Nanobody replacements against an octopus leucine-rich repeat protein

The starting design is a nanobody that lays its CDR3 loop across strands and neighboring loops of its target, leucine-rich repeat and transmembrane domain-containing protein 2-like from Octopus vulgaris. None of these binders has been made or assayed; every structure and outcome is computed.

Target sequence, possibly one domain of the protein: MFRRTMKLMLAFMLTLYLRLFSEGHAVPDFCTKCRCNEFQTQISCASLRLITVPPAIPVNVEYLNLKNNKITNIGEQVFQNLTNLKKLELRNNEIQEIDEQAFHDLTNLKEL

Starting nanobody: QVQLQESGGGLVQAGGSLRLSCAASGSVSSITNMGWYRQAPGKEREQVAGIYGNGRTTYADSVKGRFTISRDNDTVYLQMNSLKPEDTAVYYCAASTWDDDFDYPGGTYWGQGTQVTVSS

Predicted complex (target, then binder):
């Protein structure tokens, strides 16, 4: 899924917002909602006004940036099987609850 | 900065084999992931295989069982067996580096490409 996306992606998040629309039944199109490098190991979902963590996070992710959103809850399976994750950024959200098991699989996490 | 040099492409008959090599140079200590992509005429570039810093490998469904990616330090290889005319494309080596640009994940370094042509 190698689409050129230029500056001004944010400029008119209206168009990107329409892509986030439909039910993404565990579709491997996570990288249409968030910015991914080609290997899907460095991913930014920063400043997207997210209220939940999007599903189907690429399993090879090493750095996941979710800062500056409106996420309120971190469920138990949200980060399941992301054993390669080394850095997770959650600052500047509206976190109210974090499931006790949410970070269970993150055996390589160095920064939270 | 990383430079990538592919080799091993060429013309081969269907059912044959080729082995692609890609040597990285420059700031190679920062390379985390390497892989092979291809682009056939009129099609979008697609990942053929990837090898990641944790040792995990990935393959496009169309090449599983026929292609094998491997890596020795800063050189990545693609063994291509049971080649089909549909495998005809320019093959590109790719590498990613660790980058803390948390808002805009970094780009990928690309080789210049090597042509693979599979004749029937």
């Amino acid at each position: 899924m190698f689409r050129r996306t230029m500056k001004l992606m944010l400029a008119f998040m209206l168009t990107l917002y329409l892509r986030l629309f439909s039910e993404g039944h565990a579709v491997p199109d996570f990288c249409t909602k968030c910015r991914c490098n080609e290997f899907q190991t460095q991913i930014s979902c920063a400043s997207l006004r997210l209220i939940t963590v999007p599903p189907a996070i690429p399993v090879n992710v090493e750095y996941l940036n979710l800062k500056n959103n409106k996420i309120t809850n971190i469920g138990e399976q949200v980060f399941q099987n992301l054993t390669n994750l080394k850095k997770l950024e959650l600052r500047n959200n509206e976190i109210q609850e974090i499931d006790e098991q949410a970070f269970h699989d993150l055996t390589n996490l160095k920064e939270l | 900065q990383v430079q990538l040099q592919e080799s091993g492409g060429g013309l081969v008959q269907a059912g044959g084999s080729l082995r692609l090599s890609c040597a990285a140079s420059g700031s190679v200590s920062s390379i985390t992931n390497m892989g092979w992509y291809r682009q056939a005429p009129g099609k979008e570039r697609e990942q053929v295989a990837g090898i990641y810093g944790n040792g995990r490998t990935t393959y496009a469904d169309s090449v599983k069982g026929r292609f094998t990616i491997s890596r020795d330090n800063d050189t990545v290889y693609l063994q291509m067996n049971s080649l089909k005319p549909e495998d005809t494309a320019v093959y590109y080596c790719a590498a990613s580096t660790w980058d803390d640009d948390f808002d805009y994940p970094g780009g990928t370094y690309w080789g210049q490409g090597t042509q693979v042509t599979v004749s029937s």

Numbering runs sequentially along each chain, not by an antibody scheme. Binder N33, Y37, Y52, A94 and S96 gather around target F39. CDR2 reaches target N60 and N84, while the CDR3 backbone hydrogen-bonds to target Q42, S44 and N65. Every replacement is made in the nanobody, and each design is built on and compared with the incumbent, the best design so far.

1. What does Y52K/F102N do, given that Y52 in CDR2 lies against target F39, T41 and N60, while F102 in CDR3 contacts target Y63 and bonds through its backbone to S44 and N65? The design badly underperforms in silico, with no reliable placement on the target. Two rings give way to polar side chains, which may cost packing, but neither replacement can be blamed alone.

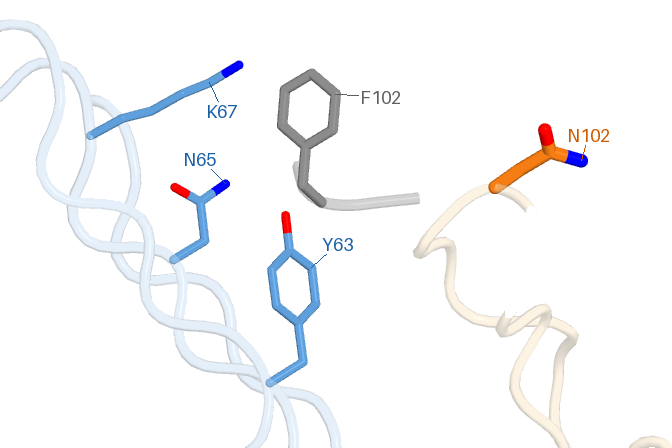
F102N near target Y63, N65 and K67, with the old side chain gray, the new one orange and target residues blue, as in all close-ups. Only one of the repeated predictions is pictured each time, with dashes for its possible hydrogen bonds; the text follows the consensus of the predictions, so the two can differ.

2. How does F102H/T108R fare, when F102 rests on target Y63 and N65 and T108, late in CDR3, touches target E38? The pair is predicted to be very damaging, and no trustworthy pose emerges. Arginine could in principle pair with that glutamate, but a nearby opposite charge does not guarantee room for a long side chain. Either replacement could be responsible.

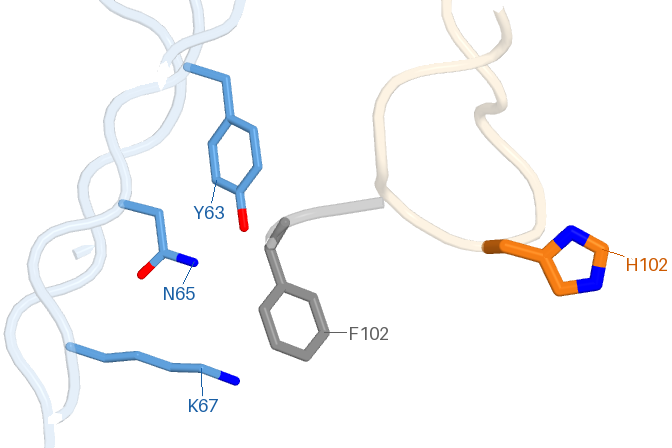
F102H with target Y63, N65 and K67.

3. In CDR2, N54 hydrogen-bonds to target N84, and in CDR3 the backbone of T97 bonds to target Q42; what follows from N54H/T97D? A much weaker binder is expected, with no convincing position on the target. Aspartate adds charge to an already acidic loop and histidine is bulkier than asparagine, but without a pose these remain guesses.

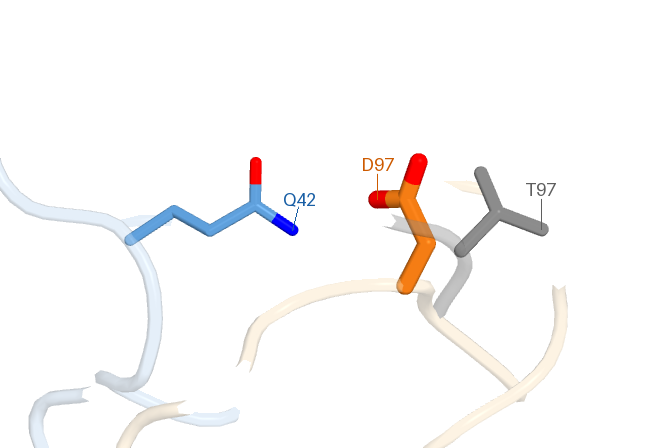
T97D beside target Q42.

4. What about W98L/D99N in CDR3, where W98 leans on target Y63 and D99 only grazes target Q42? The modelled interface improves, and this design becomes the incumbent. L98 contacts both target Q42 and Y63, while N99 remains marginal. Binder R56 gains a hydrogen bond and packing with target N84, and binder N33 settles against target T41. A smaller hydrophobic residue or one less negative charge may seat the loop better; the pair cannot distinguish them.

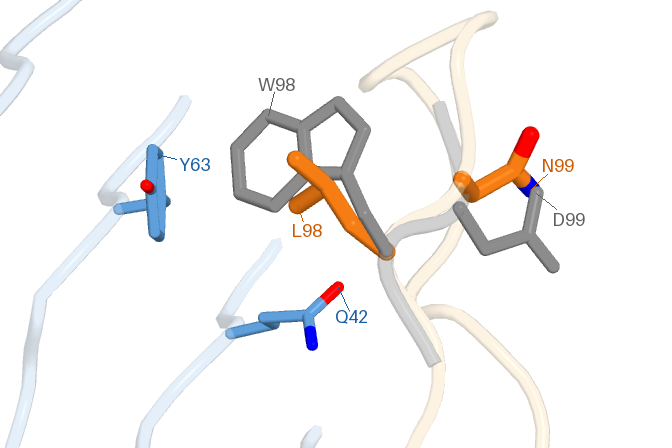
W98L/D99N with target Q42 and Y63.

5. N33 in CDR1 touches target F39 and T41 and hydrogen-bonds to the latter, so what comes of N33D? It outperforms the incumbent in silico and is carried forward. D33 keeps those contacts, although its charge lies near target E62. Binder R56 now forms a salt bridge with that glutamate, and new hydrogen bonds join binder Y52 to target N60 and the N99 backbone to target Q42. Aspartate may preserve the shape while helping to organize this polar network.

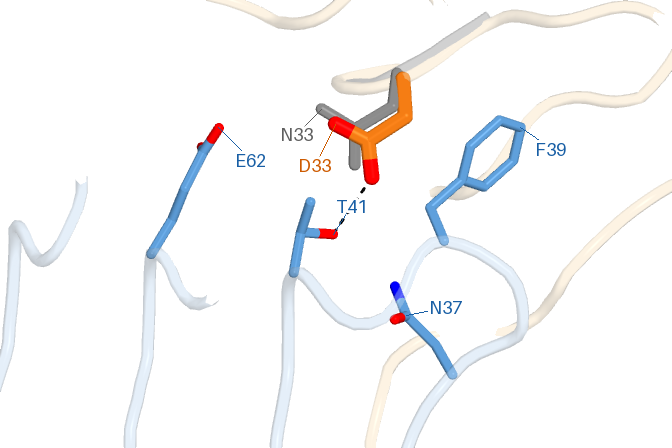
N33D among target N37, F39, T41 and E62.

6. How does T32I/D103R turn out, with T32 in CDR1 brushing target Q42, and D103 in CDR3 forming a salt bridge to target K67 and backbone bonds to R35 and S44? It is expected to hurt severely, and the nanobody finds no dependable pose. Reversing the charge among basic target residues is a plausible cause, though the isoleucine may contribute too.

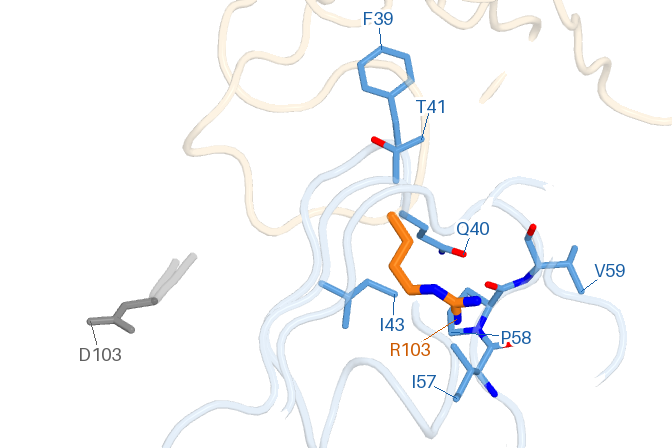
D103R with target residues including F39, Q40, T41 and I43.

7. What is the effect of P105Q, at a CDR3 proline nestled against target R35, C36, N37 and Q42? The modelled interface deteriorates. Q105 makes no lasting contact, and both the binder D103 salt bridge to target K67 and the G106 backbone bond to target Q42 disappear. New hydrogen bonds from binder D103 to target N65 and Y104 to target C36 do not compensate. Proline probably supplies a compact surface and holds the loop's turn.

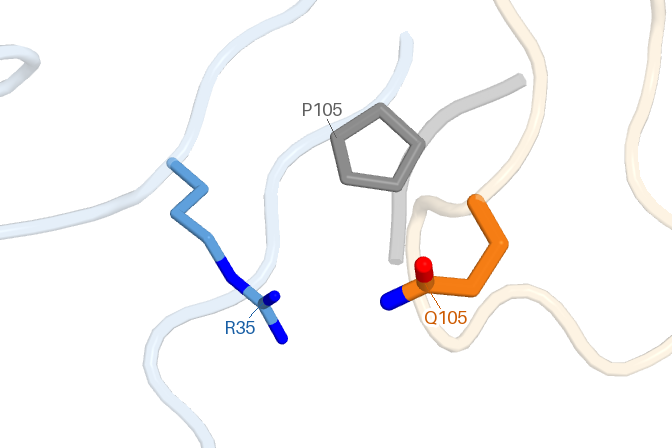
P105Q beside target R35.

8. Where does T97F/Y104L lead, given the backbone bond from T97 to target Q42 and the Y104 ring lying along target R35? The predicted result is a weaker binder. F97 keeps the bond and L104 still meets the arginine, so the contacts do not explain the decline. An aromatic face may suit arginine better than leucine does, or the bulk at 97 may strain the loop.

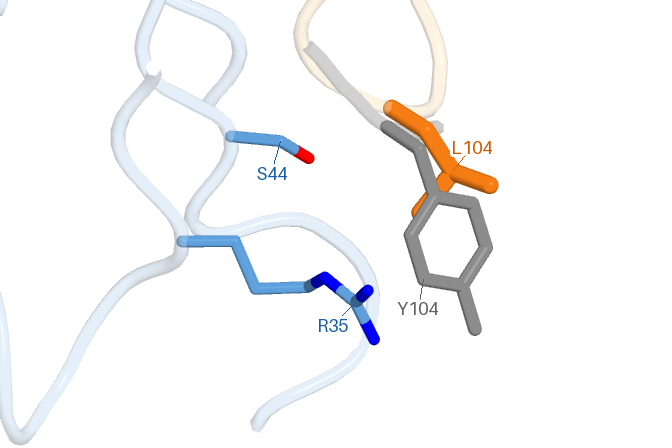
Y104L with target R35 and S44.

9. N54 now has no lasting target contact, whereas F102 touches target Y63, N65 and K87; how does N54S/F102M compare? The pair is predicted to be tolerated, with no real gain, so the incumbent stays. S54 also stays clear of the target. M102 keeps the backbone bond to target N65 but loses the one to S44, along with the ring's packing. That packing therefore seems dispensable.

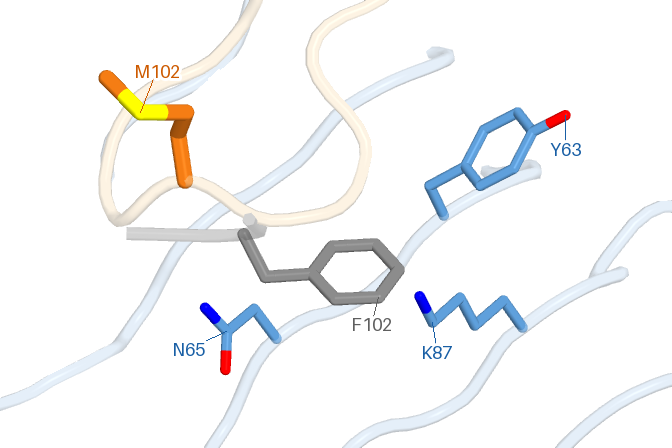
F102M with target Y63, N65 and K87.

10. What happens with P105Y/G106F, which alters the proline lying against target R35, C36, N37 and Q42 and the glycine whose backbone bonds to Q42? The design underperforms in silico. Y105 merely skims target R35, and F106 touches target Q42 without the bond. Binder Y37 gains a bond to the target E38 backbone, but CDR2 loses links to target N60, E62 and N84. Two large rings probably cannot follow the original turn.

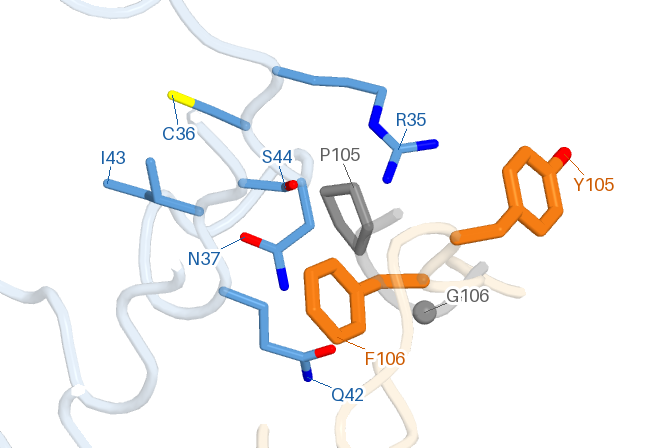
P105Y/G106F with target R35, C36, N37, Q42, I43 and S44.

11. How does R56Y/F102I perform, when R56 in CDR2 bonds to target N60 and N84 and pairs with E62, and F102 sits against target Y63, N65 and K87? Predicted binding suffers greatly, and no credible pose is found. Tyrosine cannot reproduce arginine's salt bridge, which makes it a reasonable suspect. A branched isoleucine could also disturb the CDR3 backbone.

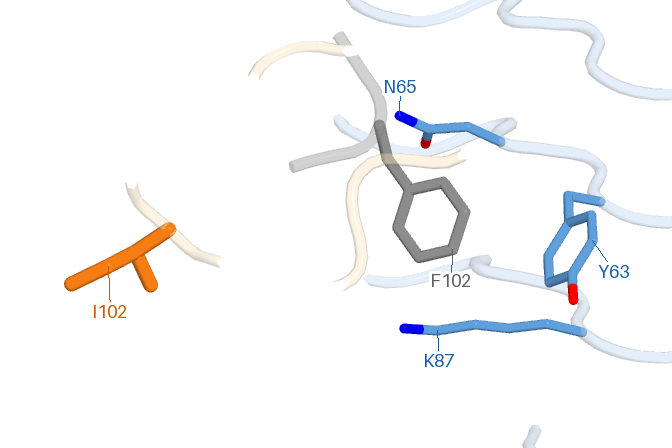
F102I with target Y63, N65 and K87.

12. L98 fits against target Q42 and Y63, so what does L98F change? The modelled interface is about as good as before, and leucine is retained. F98 touches the same residues, suggesting that this spot accepts either hydrophobic side chain and gains nothing from a ring.

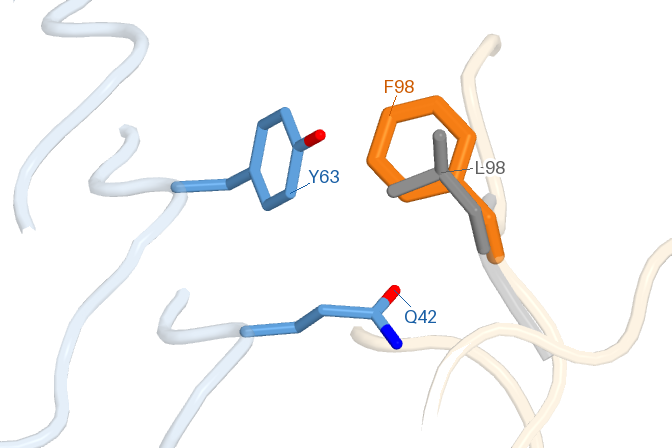
L98F with target Q42 and Y63.

13. What results from T32N/F102G, where T32 grazes target Q42 and F102 lies against target Y63, N65 and K87? The pair is predicted to be advantageous and becomes the incumbent. N32 only brushes target E62 and Y63. G102 keeps the backbone bonds to target S44 and N65, and binder D100 now rests against target Y63 and K87. Removing the ring may make room for that aspartate, though a contribution from N32 cannot be excluded.

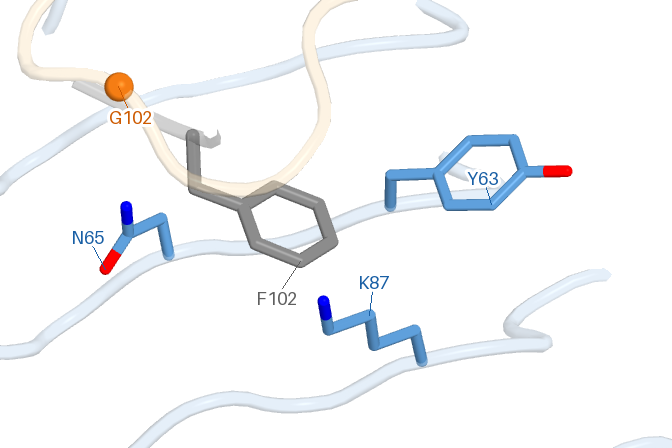
F102G with target Y63, N65 and K87.

14. How does M34I fare, at a CDR1 position that scarcely reaches target F39? It is expected to hurt. I34 is just as marginal, and binder R56 loses its packing against target N84. The local contacts offer little explanation. This position usually points into the nanobody core, where a branched side chain might shift the loops.

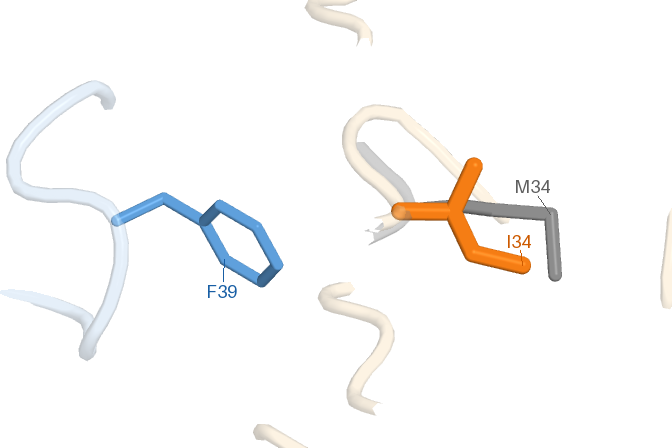
M34I near target F39.

15. With N54 just reaching target K86 and T108 resting on target E38, what does N54S/T108D do? The expected binder is far weaker and has no reliable pose. N54S was part of a tolerated pair in design 9, so suspicion falls on the aspartate beside a glutamate. Yet the design containing T108R also did badly, so the small, neutral shape of threonine may matter beyond avoiding repulsion.

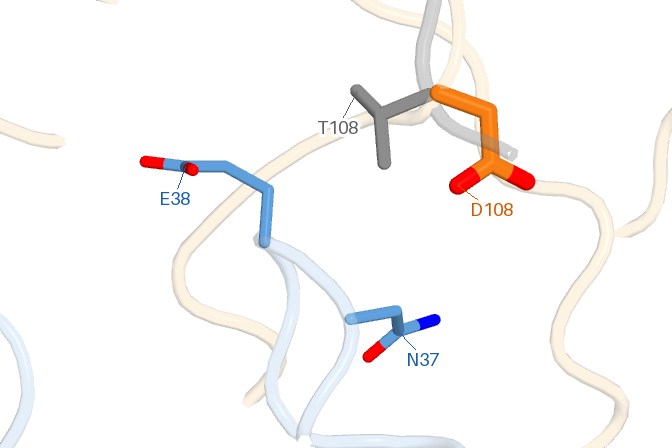
T108D with target N37 and E38.

16. What follows from Y52T/Y104E, when Y52 covers target F39 and T41 and bonds to N60, and Y104 lies along target R35? The modelled interface worsens. T52 keeps target T41 and bonds to E62, but gives up F39 and N60. E104 gains a salt bridge to target R35 and a bond to S44. Binder N54 bonds to target K86, while D100 loses its packing on target K87. The new polar links apparently cannot repay the lost packing.

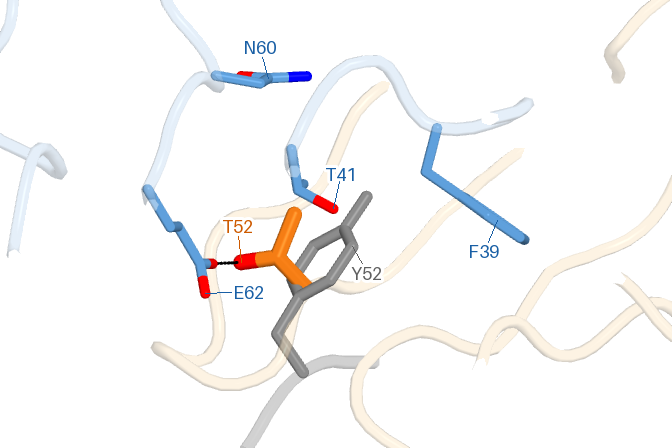
Y52T with target F39, T41, N60 and E62.

17. And what of Y52L alone, at the same tyrosine that contacts target F39 and T41 and bonds to N60? It underperforms the incumbent in silico. L52 touches all of these residues but cannot form the side-chain hydrogen bond. This single replacement suggests that hydrophobic contact is not enough, and that tyrosine's hydroxyl, flat ring or both are useful.

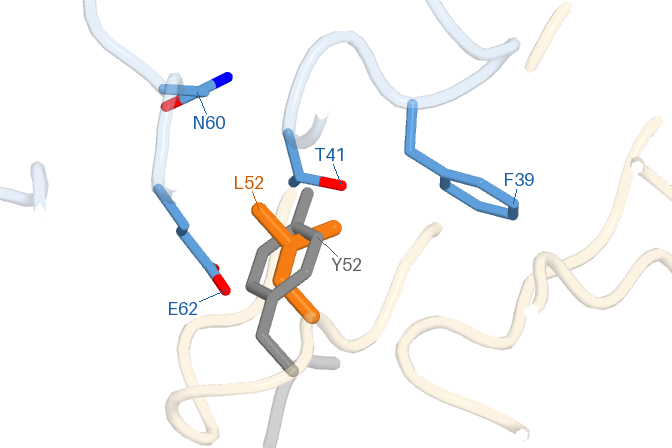
Y52L with target F39, T41, N60 and E62.

18. N32 skims target E62 and Y63, while D33 touches target F39 and bonds to N37 and T41; how does N32I/D33N compare? The change is predicted to be highly damaging, leaving no trustworthy placement. It undoes the gain of design 5, but earlier designs held a pose with N33. Isoleucine at 32, also present in design 6, may therefore be part of the problem, although it is never tried alone.

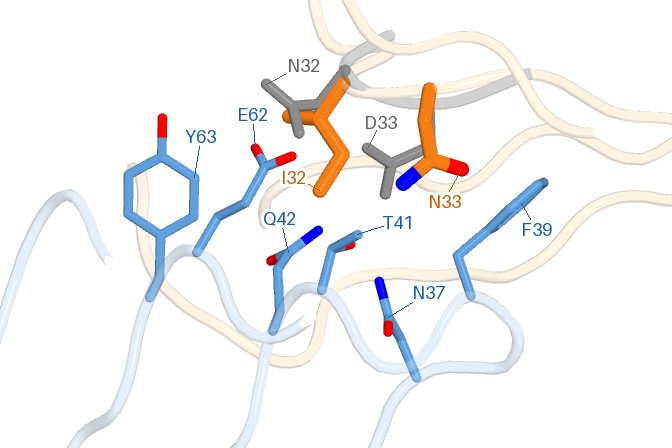
N32I/D33N with target N37, F39, T41, Q42, E62 and Y63.

19. What comes of D33S/L98I, given the bonds from D33 to target N37 and T41 and the fit of L98 against target Q42 and Y63? The modelled interface deteriorates sharply, and the nanobody shifts. S33 keeps target F39 but bonds to E62 instead, and I98 trades target Y63 for E62 and K86. Binder N32 gains bonds to those last two residues, while Y52 loses its bond to target N60 and R56 its salt bridge. Either replacement may unseat the original network.

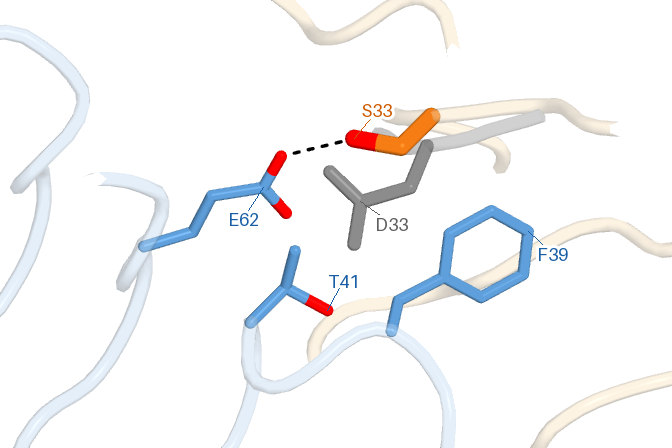
D33S with target F39, T41 and E62.

The best overall is design 13, carrying T32N/N33D/W98L/D99N/F102G. It far outperforms the start in silico, although its predicted interface is only moderately confident.

Final nanobody: QVQLQESGGGLVQAGGSLRLSCAASGSVSSINDMGWYRQAPGKEREQVAGIYGNGRTTYADSVKGRFTISRDNDTVYLQMNSLKPEDTAVYYCAASTLNDDGDYPGGTYWGQGTQVTVSS

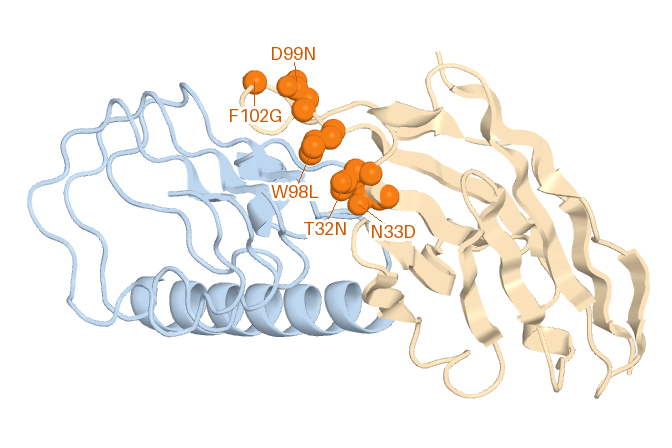
The whole final complex, with the target pale blue, the binder pale orange and side chains that differ from the start as orange spheres.

The predictions favor a binder that surrounds target F39 using D33, Y37, Y52, A94 and S96. Aspartate at 33, bonding to target N37 and T41, and tyrosine at 52, bonding to target N60, are both supported by single replacements, as is methionine at 34. Arginine at 56 suits target E62, though that evidence is less direct.

In CDR3, they favor backbone bonds to target R35, Q42, S44 and N65, with proline at 105 followed by glycine. Leucine or phenylalanine serves at 98, and glycine at 102 accompanies the best result. Binder D100 and D101 pair with target K87 and K67, Y104 lies along target R35, and T108 and W110 meet target E38.

The changes to avoid are those that disturb the turn at 105 and 106 or exchange the tyrosines for smaller residues. On evidence from paired replacements only, the predictions also disfavor isoleucine at 32, arginine at 103 and either charge at 108.